Side-chain swaps in a minibinder against an ArsR-type protein

A tryptophan on a loop was the most distinctive residue of the site, which also held two methionines and several arginines. The target was an HTH arsR-type domain-containing protein from Thermanaerothrix, and the binder was a 64-residue design with two helices joined by a loop. Structures and outcomes alike were computed, with each effect judged by an interface score from a structure prediction model rather than by experiment.

Target sequence: MNENSAFTDPYDSLAALFRALSHPARLAILEVLREGEACVCHIETLLGLRQAYVSQQLMLLRQSRLVSMRRQGWNVFYYISDPRVFEVLDQARAMLPAPLPPLPRTPASQCTCPKCRIAPQMQ

Starting binder sequence: MPTREEVEEAFMQYYEDLEAEVYKQLFGDRDVDDLSDEELDRFYEIMQRADERFNRILERFFED

The predicted pose of the binder on its target:
């Protein structure tokens, strides 16, 4: 039998938000997307994660309404749905005893995603 | 006549609905974080094929 307590049911959505944030790969993906939209290929290249794994993490972030996607031709781009998530994450970072290291960088010439191949070469 | 952007947006909504249904058929209510690499690869392949089919439909609908 469902035991839905009237006092705790409203907190289910808040708990779901924090479960979505409680994973290192998802936190790293959010940091990649802080600067703008990206395709799976760019996220994979930057973080050194497999495309299937990144796609699964993005699905969970979309279900949590933290990330949205849009199509442009054959490419799917992911972007932050609600930038207020970074206010939460930045306060949580301030609780840590030491700053987090920066994300790894991959040169644009090594990335095959459309944004990386087009943006550095534009005149 | 709908614009390409309107069709792409409708497809993205359909894609998300399909994704949820395929996930439920394969894994039920299992936590996404508990799936094995092989289960992730299988799910990814199914959704990639659906995406490729929709892209080919869009190409035929709007020019090719």
């Amino acid at each position: 039998m469902n035991e839905n307590s009237a006092f705790t049911d409203p907190y289910d959505s808040l708990a779901a938000l924090f479960r979505a944030l409680s994973h290192p790969a998802r936190l790293a993906i959010l940091e990649v997307l802080r600067e703008g939209e990206a395709c799976v290929c760019h996220i994979e290249t930057l973080l050194g994660l497999r495309q299937a794994y990144v796609s699964q993490q993005l699905m969970l972030l979309r279900q949590s309404r933290l990330v949205s996607m849009r199509r442009q031709g054959w490419n799917v781009f992911y972007y932050i749905s609600d930038p207020r998530v970074f206010e939460v994450l930045d306060q949580a970072r301030a609780m840590l005893p030491a700053p987090l290291p920066p994300l790894p960088r991959t040169p644009a010439s090594q990335c095959t995603c459309p944004k990386c191949r087009i943006a550095p070469q534009m005149q | 006549m709908p614009t390409r952007e309107e069709v792409e947006e409708a497809f993205m909504q359909y894609y998300e609905d399909l994704e949820a249904e395929v996930y439920k058929q394969l894994f039920g209510d299992r936590d996404v974080d508990d799936l094995s690499d092989e289960e992730l690869d299988r799910f990814y392949e199914i959704m990639q094929r659906a995406d490729e089919r929709f892209n080919r439909i869009l190409e035929r609908f709007f020019e090719d």

Each step altered the baseline, meaning the best design up to that point, and was compared with it.

The first step, L40T+D51R in the binder's second helix, scored above the starting design. L40 had rested against the target's Q56, whereas the smaller, polar threonine hydrogen-bonded to that glutamine and also packed against A52. Binder D51 gave up a salt bridge with the target's R71, and its replacement only grazed V76. The threonine's hydrogen bond seemed the likelier benefit, although neither swap was tested alone. Both entered the baseline.

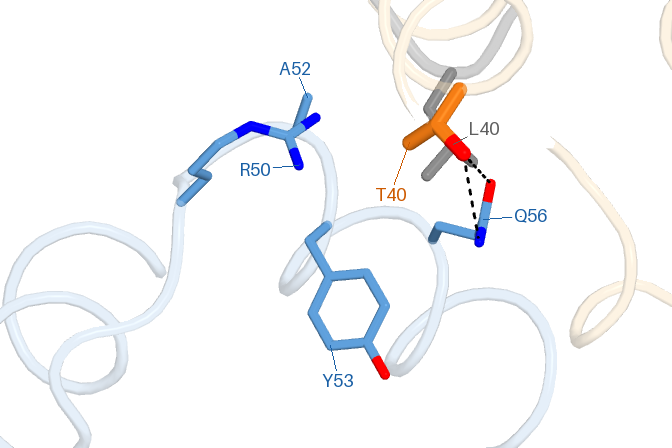
L40T, with the old side chain in gray, the new one in orange and target residues R50, A52, Y53 and Q56 in blue. Dashes in these pictures mark polar contacts in a single prediction; only those that persist from model to model count as bonds in the text.

With E8Q+D33N, the modelled interface deteriorated sharply. In the binder's loop, D33 had formed a salt bridge with the target's R26, while the neutral asparagine hydrogen-bonded to the target's H23 and Q57 instead. Q8, in the first helix, packed against target R71, which E8 had scarcely reached. Both swaps removed negative charge facing an arginine-rich surface, a plausible cost that the new contacts did not repay. The pair was discarded.

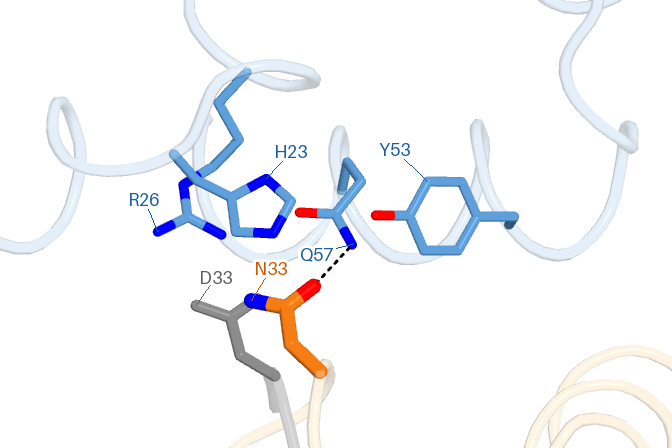
D33N beside target residues H23, R26, Y53 and Q57.

A20N+Y44L scored far below the baseline. Y44, in the second helix, had lain against the target's Q51, A52 and S55, while A20, in the first, had made no lasting contact with the target. The variant could not be placed with confidence, so its contacts could not be read. Losing the broad aromatic ring may have been responsible, but asparagine might also have unsettled the first helix.

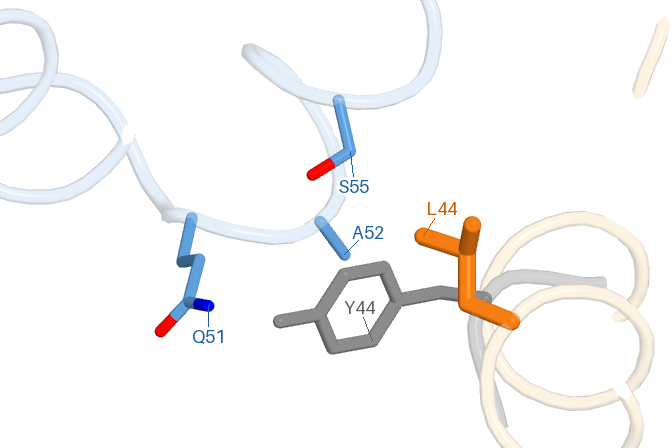
Y44L with the target's Q51, A52 and S55.

Predicted binding was essentially unchanged by E16K+D37E, and the baseline stood. In the first helix, K16 lost the glutamate's salt bridge with target R62 but still packed against M69. In the second, E37 preserved the aspartate's bridge with target R50. Tolerance of a charge reversal suggested that the bridge from position 16 was dispensable here.

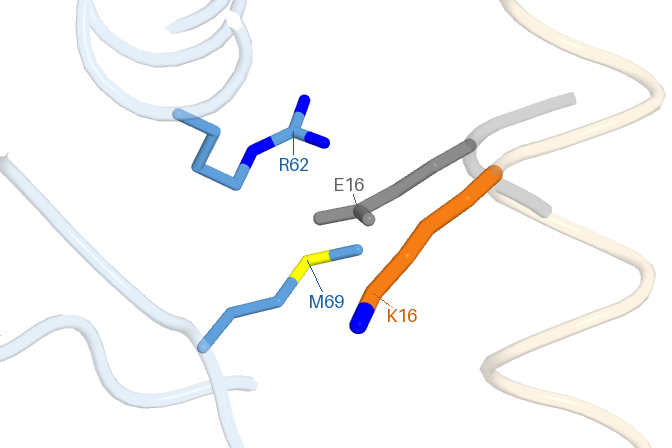
E16K near R62 and M69 of the target.

Q25A+V32I likewise scored level with the baseline and was not retained. Position 25, in the first helix, had no regular contact with the target in either form. In the loop, V32 had packed against the target's Q56 and L60; the larger isoleucine also reached M59 and made a backbone hydrogen bond to Q56. These extra contacts brought no evident gain in this combination.

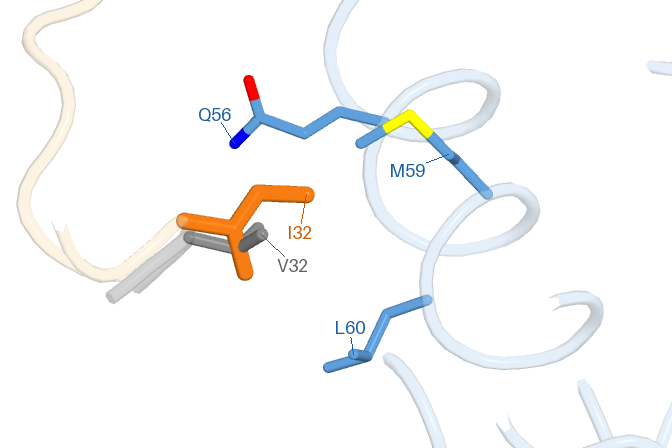
V32I among target residues Q56, M59 and L60.

The single swap D37G left predicted binding about where it had been. Glycine removed this second-helix side chain, and with it the packing and salt bridge against the target's R50. The binder's nearby D41, which had paired with the same arginine from the start, may have made D37 redundant. The baseline kept its aspartate.

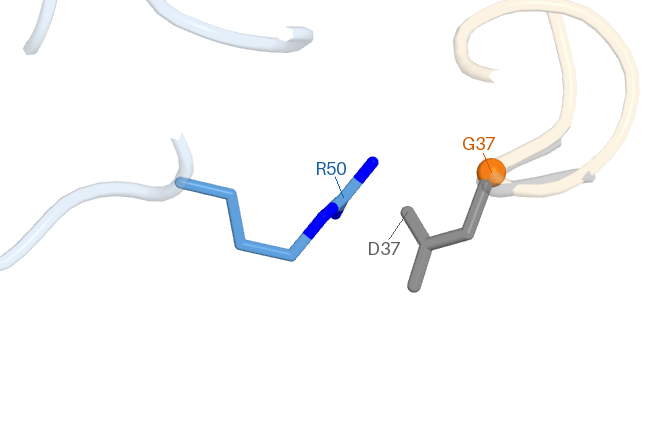
D37G opposite the target's R50.

E19D+E59R was inferior by the score and was dropped. The shorter D19, in the first helix, kept its contacts with the target's M59 and R62 and added a hydrogen bond to Q63. In the second helix, R59 lost the packing that E59 had made against target W74. Other binder contacts also lapsed: Y15 with target M69, E16 with R62 and N55 with R71. The damage was therefore spread out and could not be assigned to either swap.

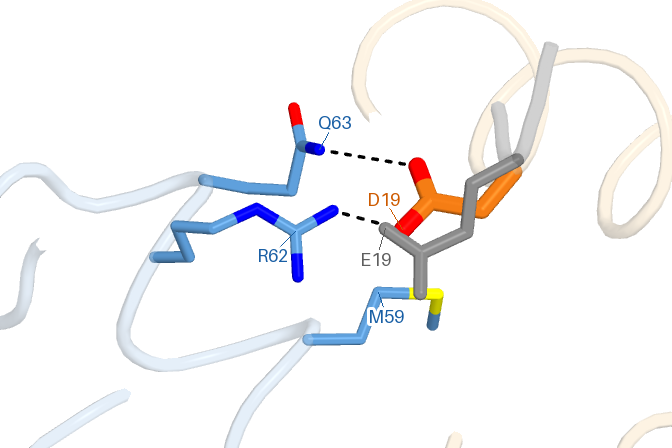
E19D with target residues M59, R62 and Q63.

E16Y, made alone, was predicted to destabilize the complex. The tyrosine packed against the target's R62 and M69 but could form no salt bridge, and its first-helix neighbour Y15 lost contact with M69. Because the earlier lysine variant had lost the same bridge without penalty, crowding by the ring was a better explanation than loss of charge. E16 stayed.

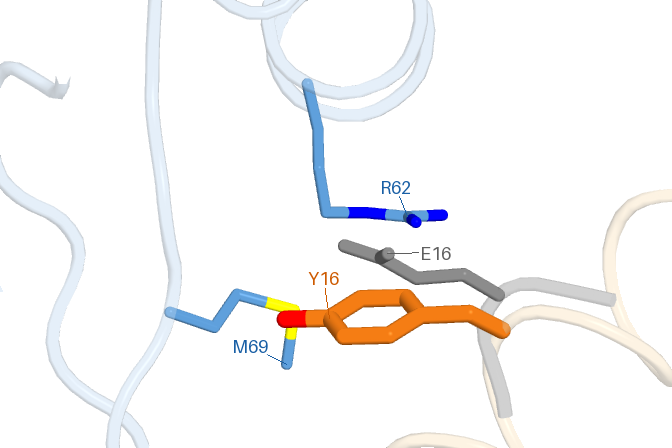
E16Y beside the target's R62 and M69.

The modelled interface improved with V32I+R51D, which became the baseline. In the loop, I32 again added packing against the target's M59 and a backbone hydrogen bond to Q56. In the second helix, the restored D51 recovered the salt bridge with target R71 that arginine could not make. V32I had been neutral alongside Q25A, so the gain probably owed more to the aspartate, though the swaps may have acted together.

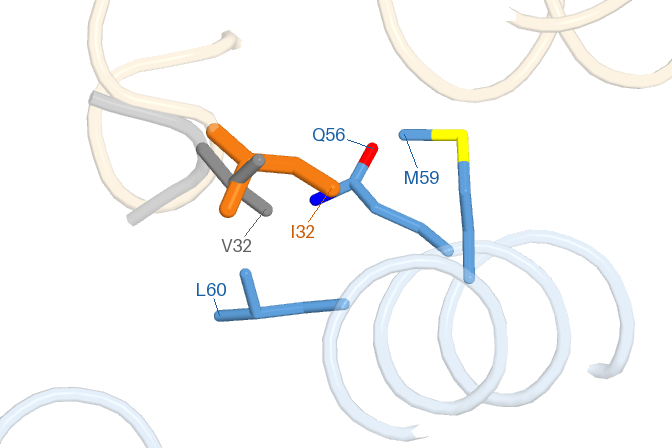
V32I against Q56, M59 and L60 of the target.

M47K made no appreciable difference to the score and was set aside. The methionine, in the second helix, had made no persistent contact with the target. Lysine hydrogen-bonded to the target's S55 but brought a positive charge close to R62, and the two effects may have cancelled.

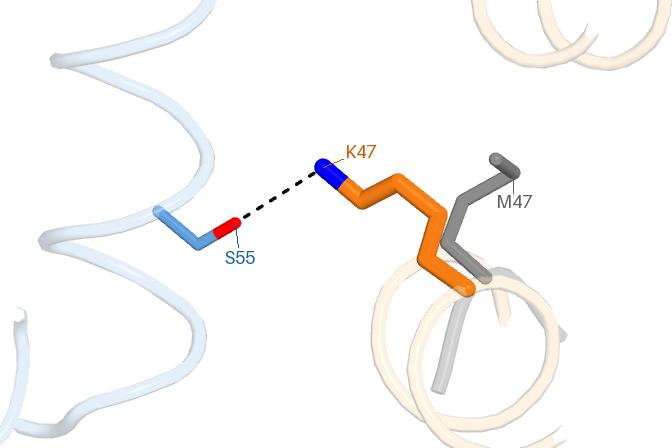
M47K next to target residue S55.

Predicted binding was greatly reduced by D33E+D51E, although each acid grew by only a methylene group. In the loop, E33 kept the salt bridge with target R26 and added packing against L60. In the second helix, E51 lost the bridge with target R71 and merely brushed W74 and V76. The binder's E16 also lost its bridge with R62, and E59 its hydrogen bond to W74. Side-chain length appeared to matter, but an earlier baseline had managed without the R71 bridge, so that loss did not fully explain the fall.

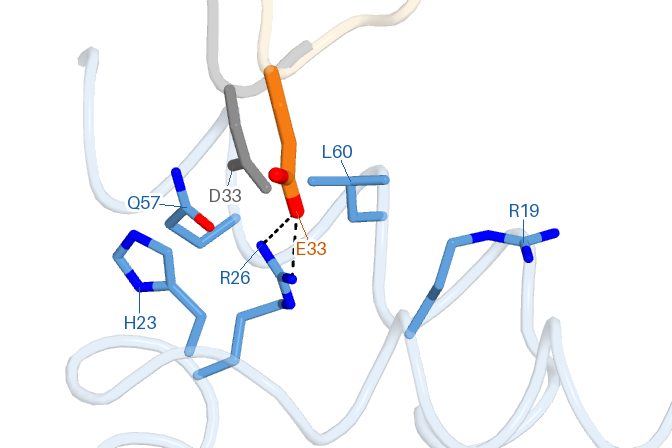
D33E among the target's R19, H23, R26, Q57 and L60.

M12F scored below the baseline and was not adopted. The flexible methionine in the first helix had packed against both M69 and R71 on a strand of the target, whereas phenylalanine touched only M69. Binder E8 also lost its hydrogen bond to the backbone of target G73. The rigid, bulky ring may have kept this part of the helix from settling against the strand.

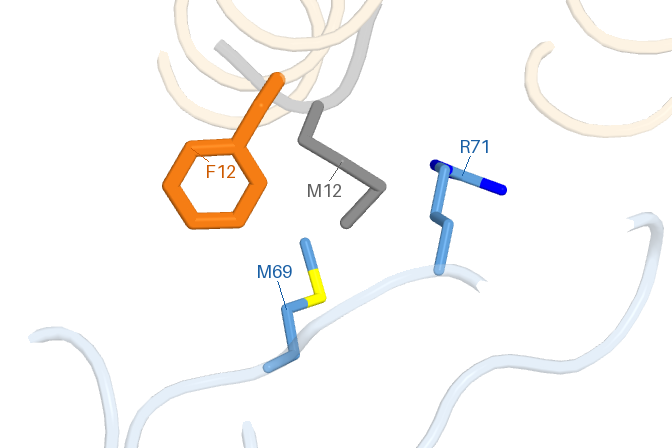
M12F facing target residues M69 and R71.

M12P was superior by the score and was carried forward. Proline also touched only the target's M69, so losing contact with R71 could not by itself account for the phenylalanine result. This time the neighbouring binder residue F11 gained packing against target M69 and V76, although E8's packing on R71 and E59's hydrogen bond to W74 disappeared. Proline usually disturbs a helix, but here its compactness, or a small bend, may have let F11 sit closer.

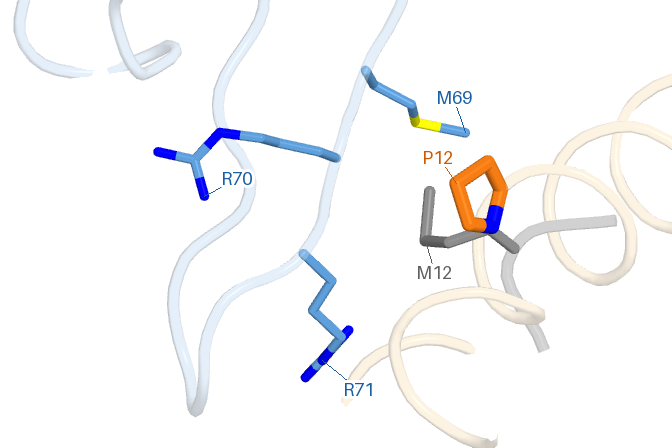
M12P alongside the target's M69, R70 and R71.

D37Y+D41Y was predicted to destabilize the complex severely. Both second-helix aspartates had formed salt bridges with the target's R50, and without them the binder shifted position. Y37 only skimmed the target's A16, R19 and Q63, Y41 found no steady partner, and F11 came away from target M69 and V76. Since D37G had been tolerated, the likely causes were loss of D41, loss of both acids together, or the bulk of the rings.

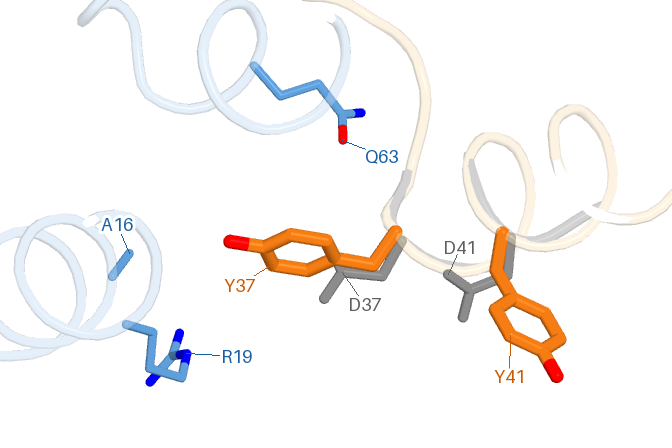
D37Y+D41Y, with the old binder laid onto the new pose, near target residues A16, R19 and Q63.

I32L+F43E reduced predicted binding, leaving the baseline in place. In the loop, leucine packed against the target's Q56, M59 and L60 as isoleucine had, but the backbone hydrogen bond to Q56 was lost. In the second helix, E43 hardly reached target M59, against which F43 had packed. A carboxylate is a poor partner for methionine, which made F43E the more plausible cause, although it was not isolated.

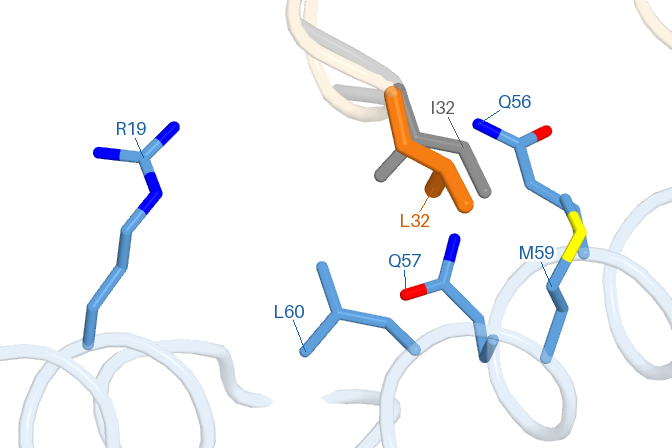
I32L with R19, Q56, Q57, M59 and L60 of the target.

Y15W+F61L scored on a par with the baseline and was not kept. The tryptophan, in the first helix, packed against target M69 as the tyrosine had, while binder E16 left M69 and moved its salt bridge from the target's R62 to R65. Position 61, late in the second helix, made no consistent contact either way. Either aromatic side chain seemed acceptable at position 15.

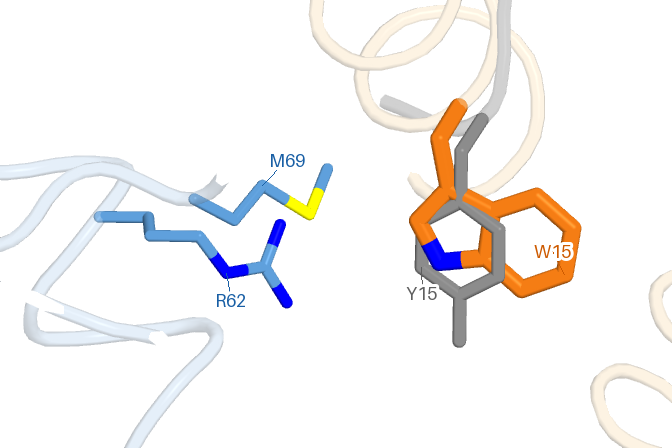
Y15W near target residues R62 and M69.

E19M+D37N was far inferior by the score. In the first helix, M19 packed against the target's M59 and R62 but lost the salt bridge with R62. In the second, N37 replaced a salt bridge with a hydrogen bond to target R50. The binder's E8 and F11 also lost contacts with G73 and V76, respectively. Removing the charge at position 37 had been harmless with glycine, so suspicion fell mainly on the loss of E19.

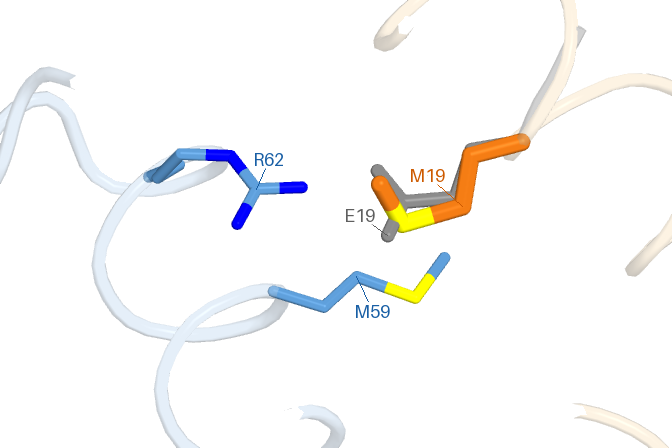
E19M beside the target's M59 and R62.

The modelled interface deteriorated greatly with D31Q+Y44I. In the loop, glutamine lost D31's salt bridge with target R19 and made no regular contact in its place. In the second helix, isoleucine still packed against the target's A52 and S55 but lost the tyrosine's packing and hydrogen bond with Q51. Both aliphatic replacements of Y44 had thus accompanied large falls, though each came with another swap.

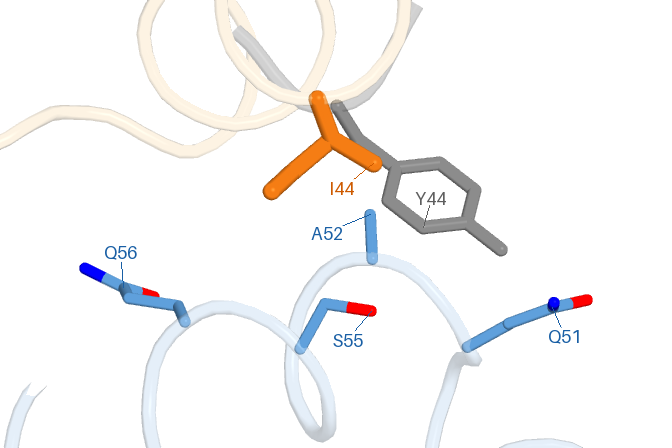
Y44I with target residues Q51, A52, S55 and Q56.

The best design overall carried M12P+V32I+L40T. It scored far above the starting binder, and its interface was predicted with confidence.

Final binder sequence: MPTREEVEEAFPQYYEDLEAEVYKQLFGDRDIDDLSDEETDRFYEIMQRADERFNRILERFFED

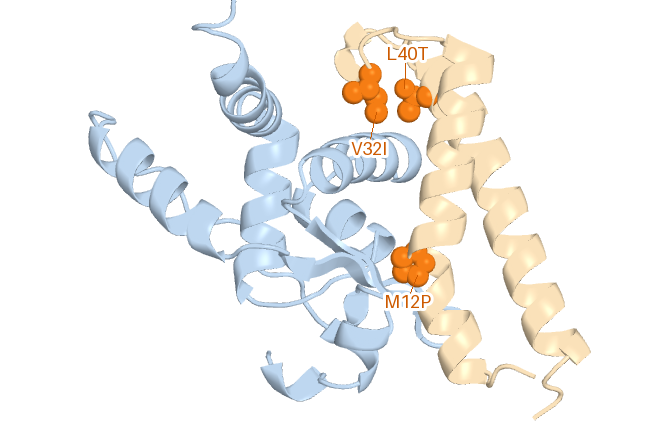
The final complex, with the target in pale blue, the binder in pale orange and side chains that differed from the start as orange spheres.

Taken together, the predictions favored a binder that covered the target's methionines with nonpolar groups and met its arginines with acids. Binder F11 and an aromatic residue at position 15 lay against target M69, with compact proline preferred to methionine or phenylalanine at position 12. Y23, I32 and F43 covered target M59. Threonine at position 40 and tyrosine at 44 combined packing with hydrogen bonds to the target's Q56 and Q51, while N55 and E59 lay against W74.

The favored acids were the binder's E19 opposite target R62, D31 opposite R19, D33 opposite R26, D41 opposite R50 and D51 opposite R71, although the evidence for each came from paired swaps. The charges at binder positions 16 and 37 appeared more expendable. The predictions argued against bulky rings at positions 12 and 16 or at 37 and 41 together, and, less certainly, against lengthening the aspartates at 33 and 51, placing a charge at 43, or giving up the tyrosine at 44.